Side-chain edits in a minibinder against a RinA family regulator

The target is a phage transcriptional regulator of the RinA family.

Target sequence: MNNELFRKVEARLYDMYKKIKMINCLKRECESLQEHADMIMKDIKRSNISIEAEMYLGIDYSSINVQTSHNGDSYMDRELIAAITRLENEWRYVRRKLIKKHEKIREIERSILTLKNNIEMLSEENKRFIELKYGDKRSIPEIADMLNMGRTTAYRKREELISDIAQWC

Starting binder sequence: SEKVKKLQEEFLKELKEKAKTEPEFAKLLLKIYKEGIKLFESDKDAENYFEFLRMAIGVYRKKKAKEANS

Predicted complex (target, then binder):
């Protein structure tokens, strides 16, 4: 195998592990956004429950100073409008960001799917070698020590794995 | 899901009835409904959204009933 092809295959392996890390980062961001969206919806629902409880308990709104109600709006109308506005401005915004990040994750997953699946079919020893080399970016001597093999054997294993992976394309 | 379909049908039925007496409020809720259904990724999202929309109809109905009695 020529040096150009060898380096291209190695570059694809390094790129795959970089993308796996990127996916994991995006997934954590999505978890945070989902929690935020859930909190917004919970707060909106709680506000509406409070309004309903006040009406059910017979609270006399005529005794409450309505100094900020310029349109003839009652306390209930103002809180309902605020809940709707918050739904439109906050919940939808967070939901759109979340959906876009999920689409990005799927795009990245598709770009590495074939290579990742083919690597998963390798022996556990060979998968571990590839992960140490291209995921953890370990040197060949270091990998040889970690896997209890000679340095010459480790260099040969890399050559053999890259050659095999090149055949998949 | 079957639960989400039932909630959606119940909301649309209630909204259609509301439109007969409160067309501007019903128009607002219909707009909110149309925008929200584009944003569901799970049944939980849909259930939460329809629960809010039906609560909004319920709160508005109670307000109108109280005004009529005063």
């Amino acid at each position: 195998m020529n040096n150009e092809l060898f380096r291209k295959v190695e570059a694809r392996l390094y790129d795959m592990y970089k993308k796996i890390k990127m996916i994991n980062c995006l997934k954590r961001e999505c978890e945070s956004l989902q929690e935020h969206a859930d909190m917004i919806m919970k707060d909106i629902k709680r506000s509406n429950i409070s309004i309903e409880a006040e009406m059910y308990l017979g609270i006399d709104y005529s005794s409450i100073n309505v100094q900020t109600s310029h349109n003839g709006d009652s306390y209930m109308d103002r809180e309902l409008i605020a809940a709707i506005t918050r739904l439109e401005n906050e919940w939808r915004y967070v939901r759109r960001k979340l959906i876009k990040k999920h689409e990005k994750i799927r795009e990245i997953e598709r770009s590495i799917l074939t290579l990742k699946n083919n690597i998963e079919m390798l022996s556990e020893e060979n998968k571990r070698f590839i992960e140490l080399k291209y995921g953890d970016k370990r040197s060949i001597p270091e990998i040889a020590d970690m896997l209890n093999m000679g340095r010459t054997t480790a260099y040969r294993k890399r050559e053999e794995l890259i050659s095999d992976i090149a055949q998949w394309c | 899901s079957e639960k989400v379909k039932k909630l959606q049908e119940e909301f649309l039925k209630e909204l259609k009835e509301k439109a007969k007496t409160e067309p501007e409020f019903a128009k607002l809720l219909l707009k909110i409904y149309k925008e929200g259904i584009k944003l569901f990724e799970s049944d939980k999202d849909a259930e939460n959204y329809f629960e809010f929309l039906r609560m909004a109809i319920g709160v508005y109905r109670k307000k109108k009933a109280k005004e009529a009695n005063s």

Every structure here is predicted, and every binding outcome is inferred from those models rather than measured.

What does E22D do to the starting binder? It is predicted to be harmful, so the starting design remains the incumbent, the best so far. Neither acid at this loop position keeps contact with the target. Elsewhere, binder F25, I32 and Y49 lose their packing on target L80, I84 and L87, while new contacts form with target I81 and E88. Why a shorter loop side chain has this effect is unclear.

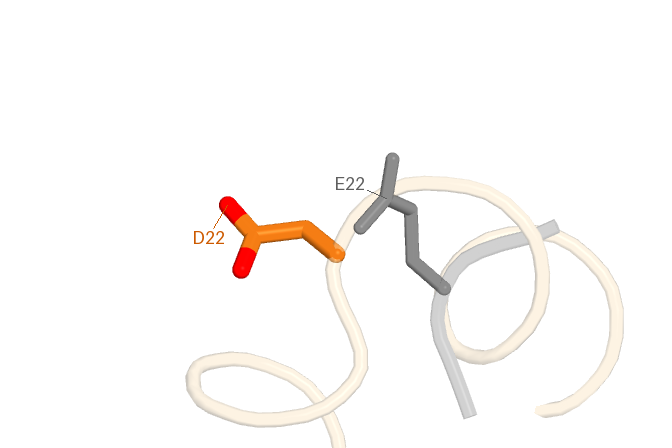
E22D, with the old side chain gray and the new one orange; target residues, blue in close-ups, are too distant to appear here. Here and below, any dashes link polar atoms that lie close in one sampled model; the text follows the consensus of the predictions, so the two can differ.

How do E35Q in helix 2 and D45I, K63H and K66I in helix 3 fare together? The modelled interaction gets much weaker, and the variant cannot be placed reliably. In the incumbent, E35 lies against target R92, D45 forms a salt bridge with target R95, and K63 rests on target M76 and D77, while K66 has no stable partner. Losing the salt bridge may matter, but no edit is isolated.

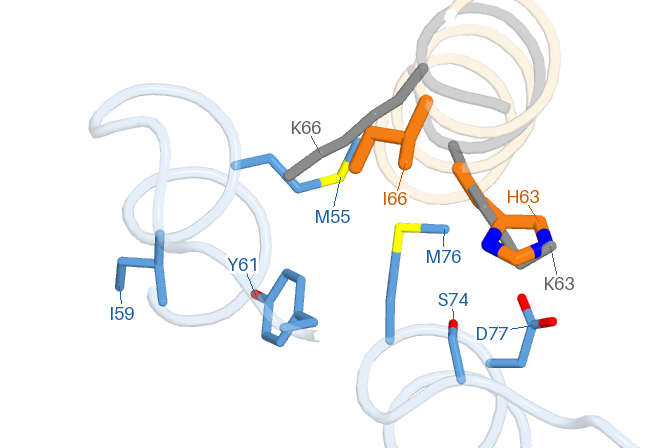
K63H and K66I, overlaid on the earlier pose near target M55, M76 and D77.

What happens when a loop acid is shortened by E41D? This is predicted to be very damaging, leaving no dependable binding position. Binder E41 pairs with target R95, packs against target I99 and H102, and hydrogen bonds to that histidine. Aspartate keeps the charge but is one carbon shorter, and probably cannot reach all these partners.

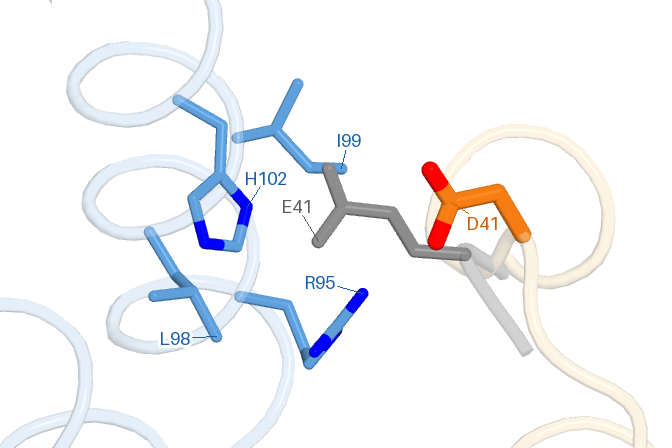
E41D on the earlier pose, with target R95, L98, I99 and H102.

How does F40H, in the same loop, compare? It is predicted to be severely harmful, and the binder's placement becomes uncertain. F40 only grazes target W91 and R95, so its contacts hardly explain so large an effect. The smaller, more polar ring may support the loop less well.

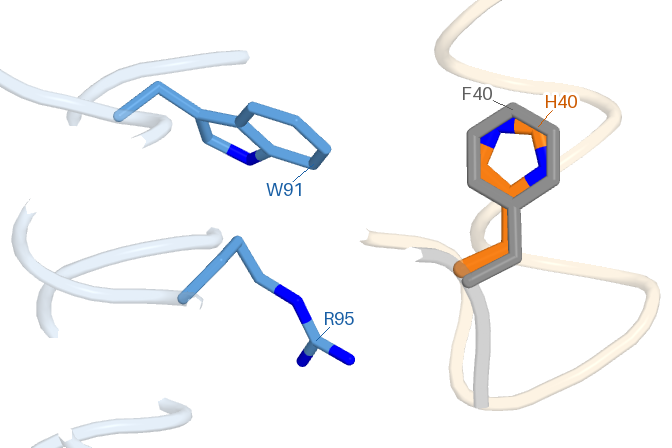
F40H on the earlier pose, beside target W91 and R95.

What comes of the loop edit L39S? The modelled interaction gets far weaker, with no convincing complex. Binder L39 nestles among target W91, R92, R95 and I99, and its backbone hydrogen bonds to R95. Serine could still offer that backbone, so the likely loss is leucine's nonpolar bulk, which suits the tryptophan, the isoleucine and the carbon stems of the arginines.

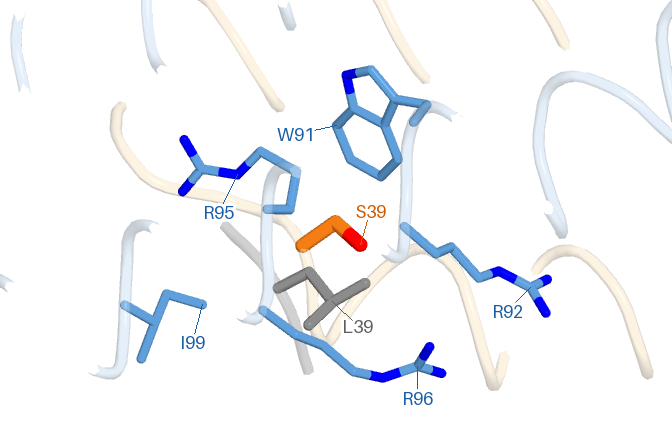
L39S on the earlier pose, among target W91, R92, R95, R96 and I99.

What if E41R reverses the charge in this loop? The edit is predicted to be highly damaging, and no reliable arrangement emerges. A positive side chain replaces the acid that pairs with target R95 and hydrogen bonds to target H102, plausibly turning attraction into repulsion.

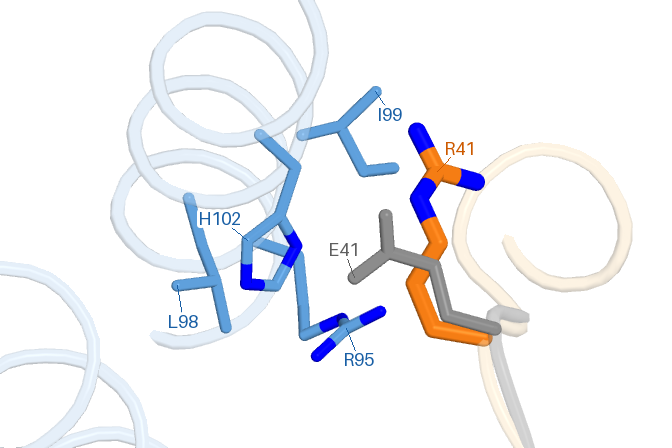
E41R on the earlier pose, facing target R95, L98, I99 and H102.

What does adding a side chain to helix 2 with G36E do? It is predicted to be very harmful, and the variant finds no trustworthy position. G36 has no lasting target contact, but it lies near target E88 and R92. Glutamate may crowd a spot where glycine allows close approach, or repel E88.

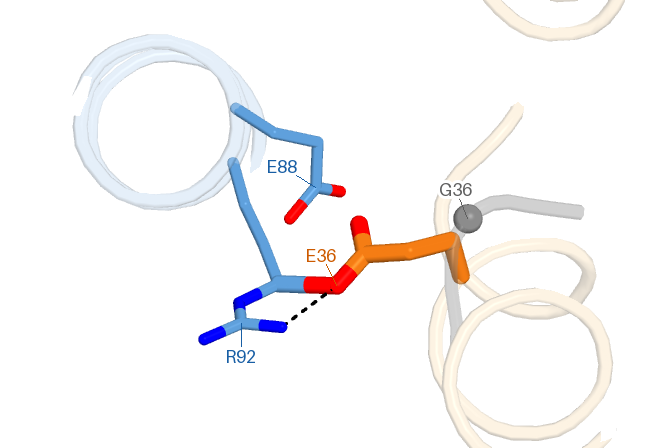
G36E with target E88 and R92.

How does N48D in helix 3 fare? It is predicted to be advantageous, and this variant becomes the incumbent. The residue still rests on target M41, while its hydrogen bond to target K45 becomes a salt bridge. The new acid sits near the like charge of target D38, but binder K44 gains a salt bridge to D38. The added charge pairs seem to outweigh the repulsion.

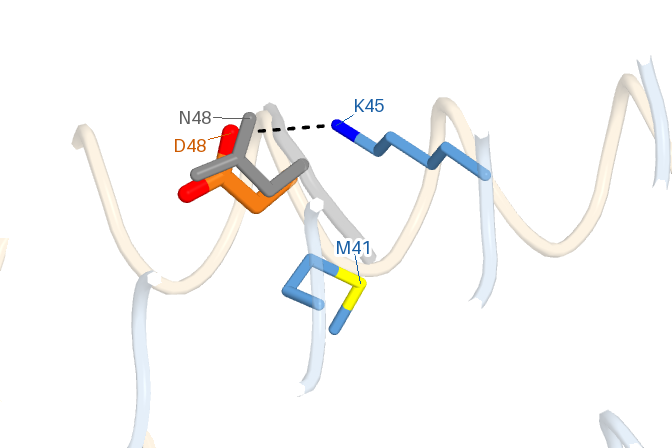
N48D with target M41 and K45.

What follows from I32K in helix 2 with A46V, Y49F and Y60W in helix 3? The modelled interaction gets weaker, and the binder sits differently. Position 32 loses its packing on target I84, position 49 leaves target L87 and W91, and position 60 gives up a faint touch on target L80. V46 only brushes target E88, W91, R92 and R95. Lost nonpolar packing is a plausible cause, though no single edit can be blamed.

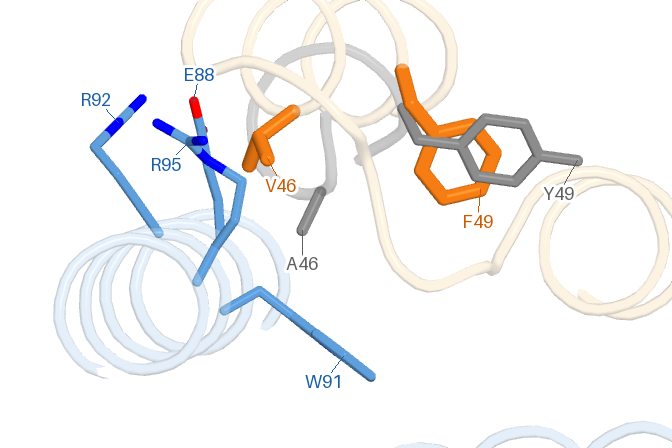
Y49F and A46V near target E88, W91, R92 and R95, with the old binder overlaid on the new pose.

What about K18L in helix 1 with V59L, Y60W and E67N in helix 3? The set is predicted to be helpful, and all four edits join N48D in the incumbent. Where V59 meets target E52, the longer L59 reaches target N48, I51 and L80. Y60 only skims target L80, whereas W60 lies against target D77, L80 and I81. L18 and N67 have no steady partners, and binder D48 loses its bridge to target K45. Fuller coverage of the nonpolar patch may explain the gain, but the credit belongs to the set: Y60W also appears in the preceding, weaker variant.

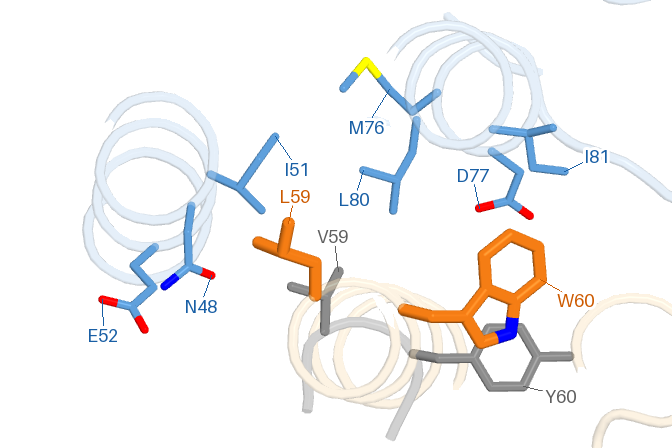
V59L and Y60W with target N48, I51, E52, D77, L80 and I81.

What is the effect of F52L in helix 3? It is predicted to be strongly damaging. Binder F52 spans target M41, I44, I84 and E88, while leucine reaches only target I44 and L87. Binder Y49 also loses its hydrogen bond to target E88. This site appears to need the breadth of an aromatic ring, which can touch two target helices at once.

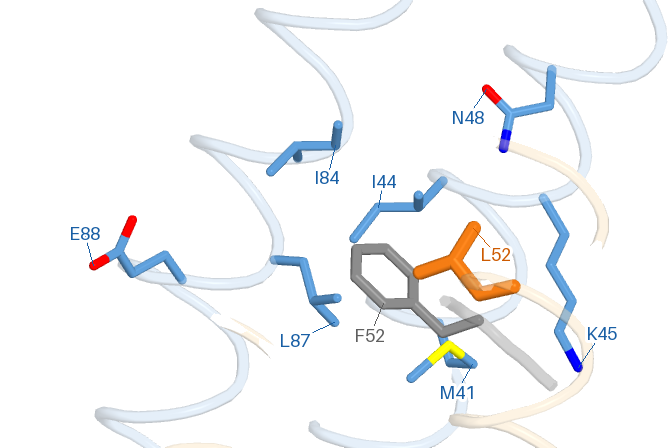
F52L among target M41, I44, I84, L87 and E88.

How does the loop edit E41D fare alongside M55I, L59V and N67K in helix 3? The modelled interaction gets much weaker. D41 keeps the salt bridge to target R95 but lacks glutamate's contacts with target I99 and H102. Binder I55 retains target K45 but loses target N48, and V59 holds only target L80. A new salt bridge from K67 to target D73 does not make up the difference. The result fits the harm of E41D alone, though reduced helix packing may contribute.

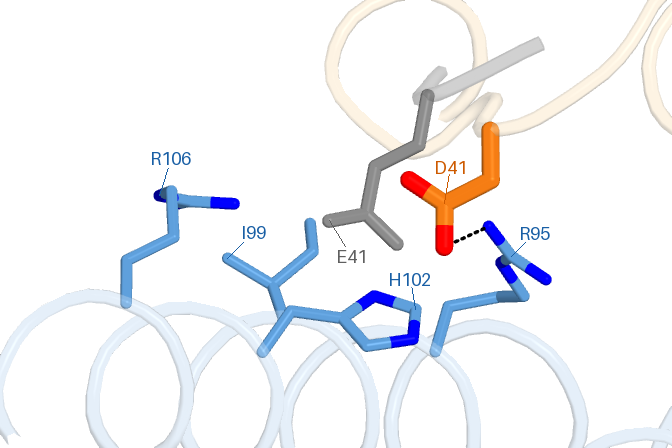
E41D with target R95, I99, H102 and R106.

What do G36I in helix 2 and Y49D, K62M and K63S in helix 3 bring? Together they are predicted to be very harmful, leaving the complex poorly defined. In the incumbent, G36 lightly touches target E88, W91 and R92, and Y49 hydrogen bonds to E88 while leaning on W91. K62 pairs with target E52, and K63 contacts target M76. Crowding at 36 would fit the G36E result, and D49 could repel E88, but these effects cannot be separated.

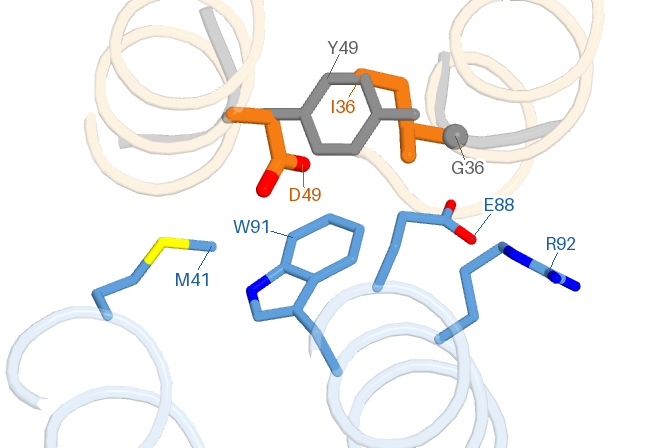
Y49D and G36I on the earlier pose, with target M41, E88, W91 and R92.

What happens when D48I removes a charge from helix 3? The edit is predicted to be tolerated, with essentially no change, and the incumbent keeps D48. Isoleucine still packs against target M41 and ends the like-charge encounter with target D38, but binder K44 loses its bridge to D38. These effects may cancel. The incumbent already lacks the bridge from D48 to target K45, which may make the acid easier to replace.

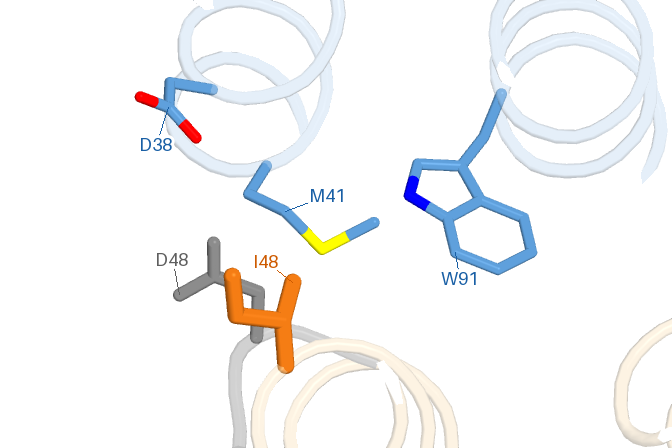
D48I with target D38, M41 and W91.

How does a long, neutral side chain do in the loop, with E41M? The modelled interaction gets far weaker. Methionine lies against target R95, L98, I99 and H102, but makes neither the salt bridge to R95 nor the hydrogen bond to H102. Binder Y49 and F52 also lose contacts with target E88. Taken with E41D and E41R, this suggests that the position needs both reach and negative charge.

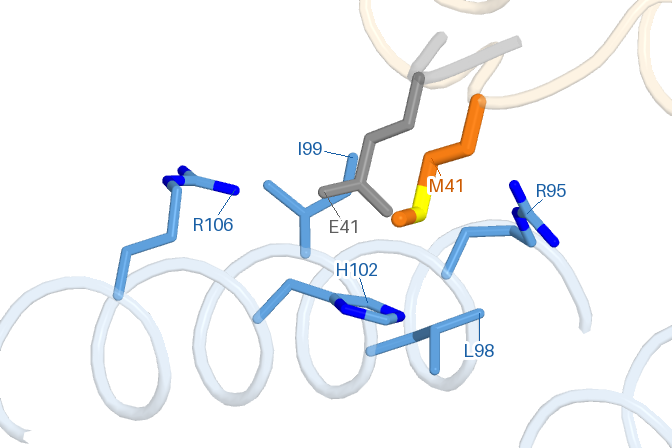
E41M with target R95, L98, I99, H102 and R106.

What does K62Y in helix 3 change? It is predicted to be harmless but no improvement, so K62 stays. Lysine pairs with target E52 and rests on target M55, whereas tyrosine holds no consistent contact. Binder F52 meanwhile gains packing on target L87. Either that compensates, or this salt bridge contributes little.

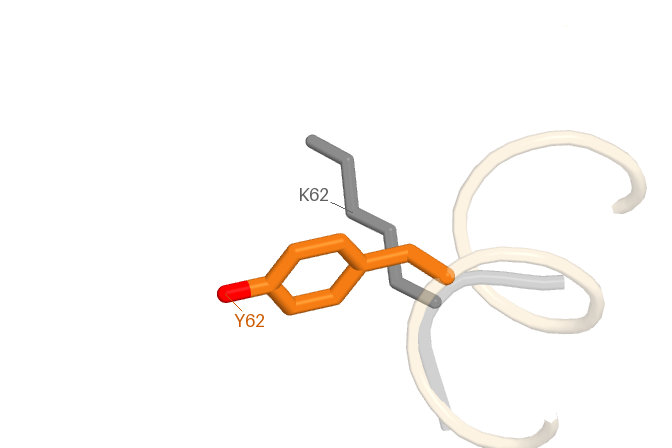
K62Y, with the old binder overlaid on the new pose and no target residue near enough to draw.

What results from L39R in the loop with D45A, K62R and K66R in helix 3? The combination is predicted to be severely damaging, with no credible placement on the target. L39R brings positive charge to leucine's site beside target R92 and R95, while D45A removes an acid that pairs with R95. These seem likelier causes than the charge-preserving swaps at 62 and 66, where the lysines contact target M55, but the variant does not isolate them.

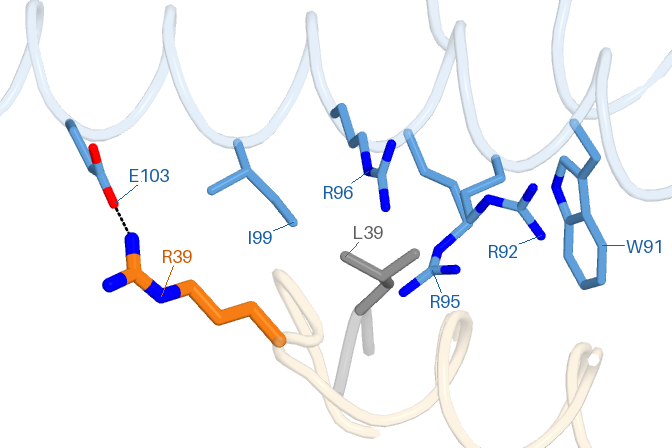
L39R among target W91, R92, R95, R96, I99 and E103.

How does I32F in helix 2 fare? The modelled interaction gets stronger, and the edit enters the incumbent. I32 touches target E88, while the larger ring covers both target T85 and E88. Binder D45, E51 and F52 gain packing on target R95, M41 and L87, respectively, although binder E35 leaves target R92. Phenylalanine probably fills the space against this target helix more completely.

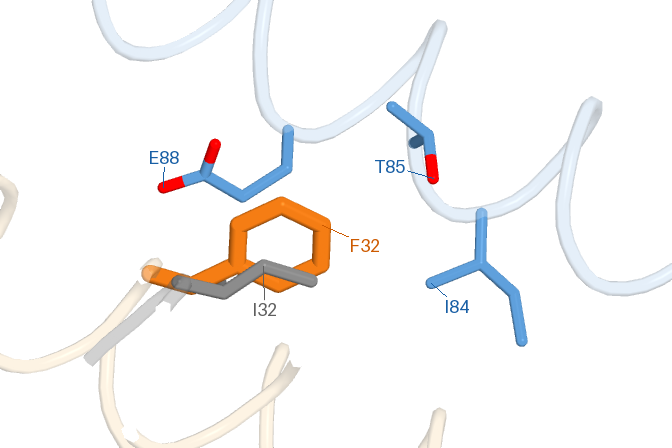
I32F with target I84, T85 and E88.

The best design overall carries K18L, I32F, N48D, V59L, Y60W and E67N, and its modelled interaction is far stronger than that of the start.

Final binder sequence: SEKVKKLQEEFLKELKELAKTEPEFAKLLLKFYKEGIKLFESDKDAEDYFEFLRMAIGLWRKKKAKNANS

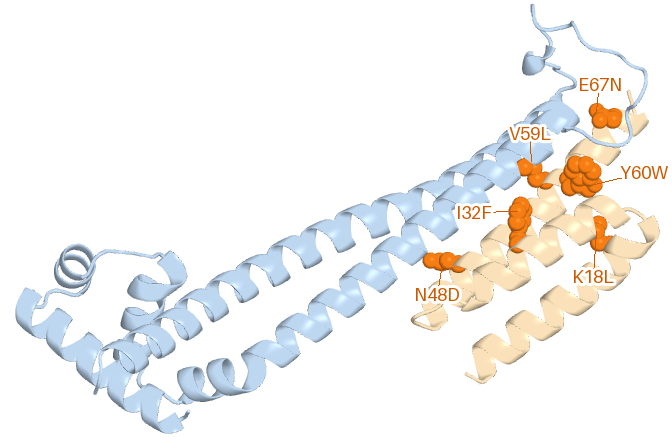
The whole final complex, with the target pale blue, the binder pale orange and the side chains that differ from the start as orange spheres.

What does this target want from a binder? The predictions favor a loop fitted to the target helix running from W91 to H102: leucine at binder position 39 for nonpolar packing, phenylalanine at 40, and glutamate at 41 to reach both target R95 and H102. Binder D45 supplies a further acid for R95. On the binder's helices they favor broad rings at 32 and 52, and glycine at 36. The best design also keeps Y49 against target E88 and W91 and sets L59 and W60 on the patch around target I51, L80 and I81, although support for these three and for D45 comes only from contacts and combined edits.

Binder positions 48 and 62 look more forgiving. The predictions argue against shortening, neutralizing or reversing the acid at 41, placing polar or positive side chains at 39, putting histidine at 40, adding bulk at 36, or trading the ring at 52 for a smaller side chain.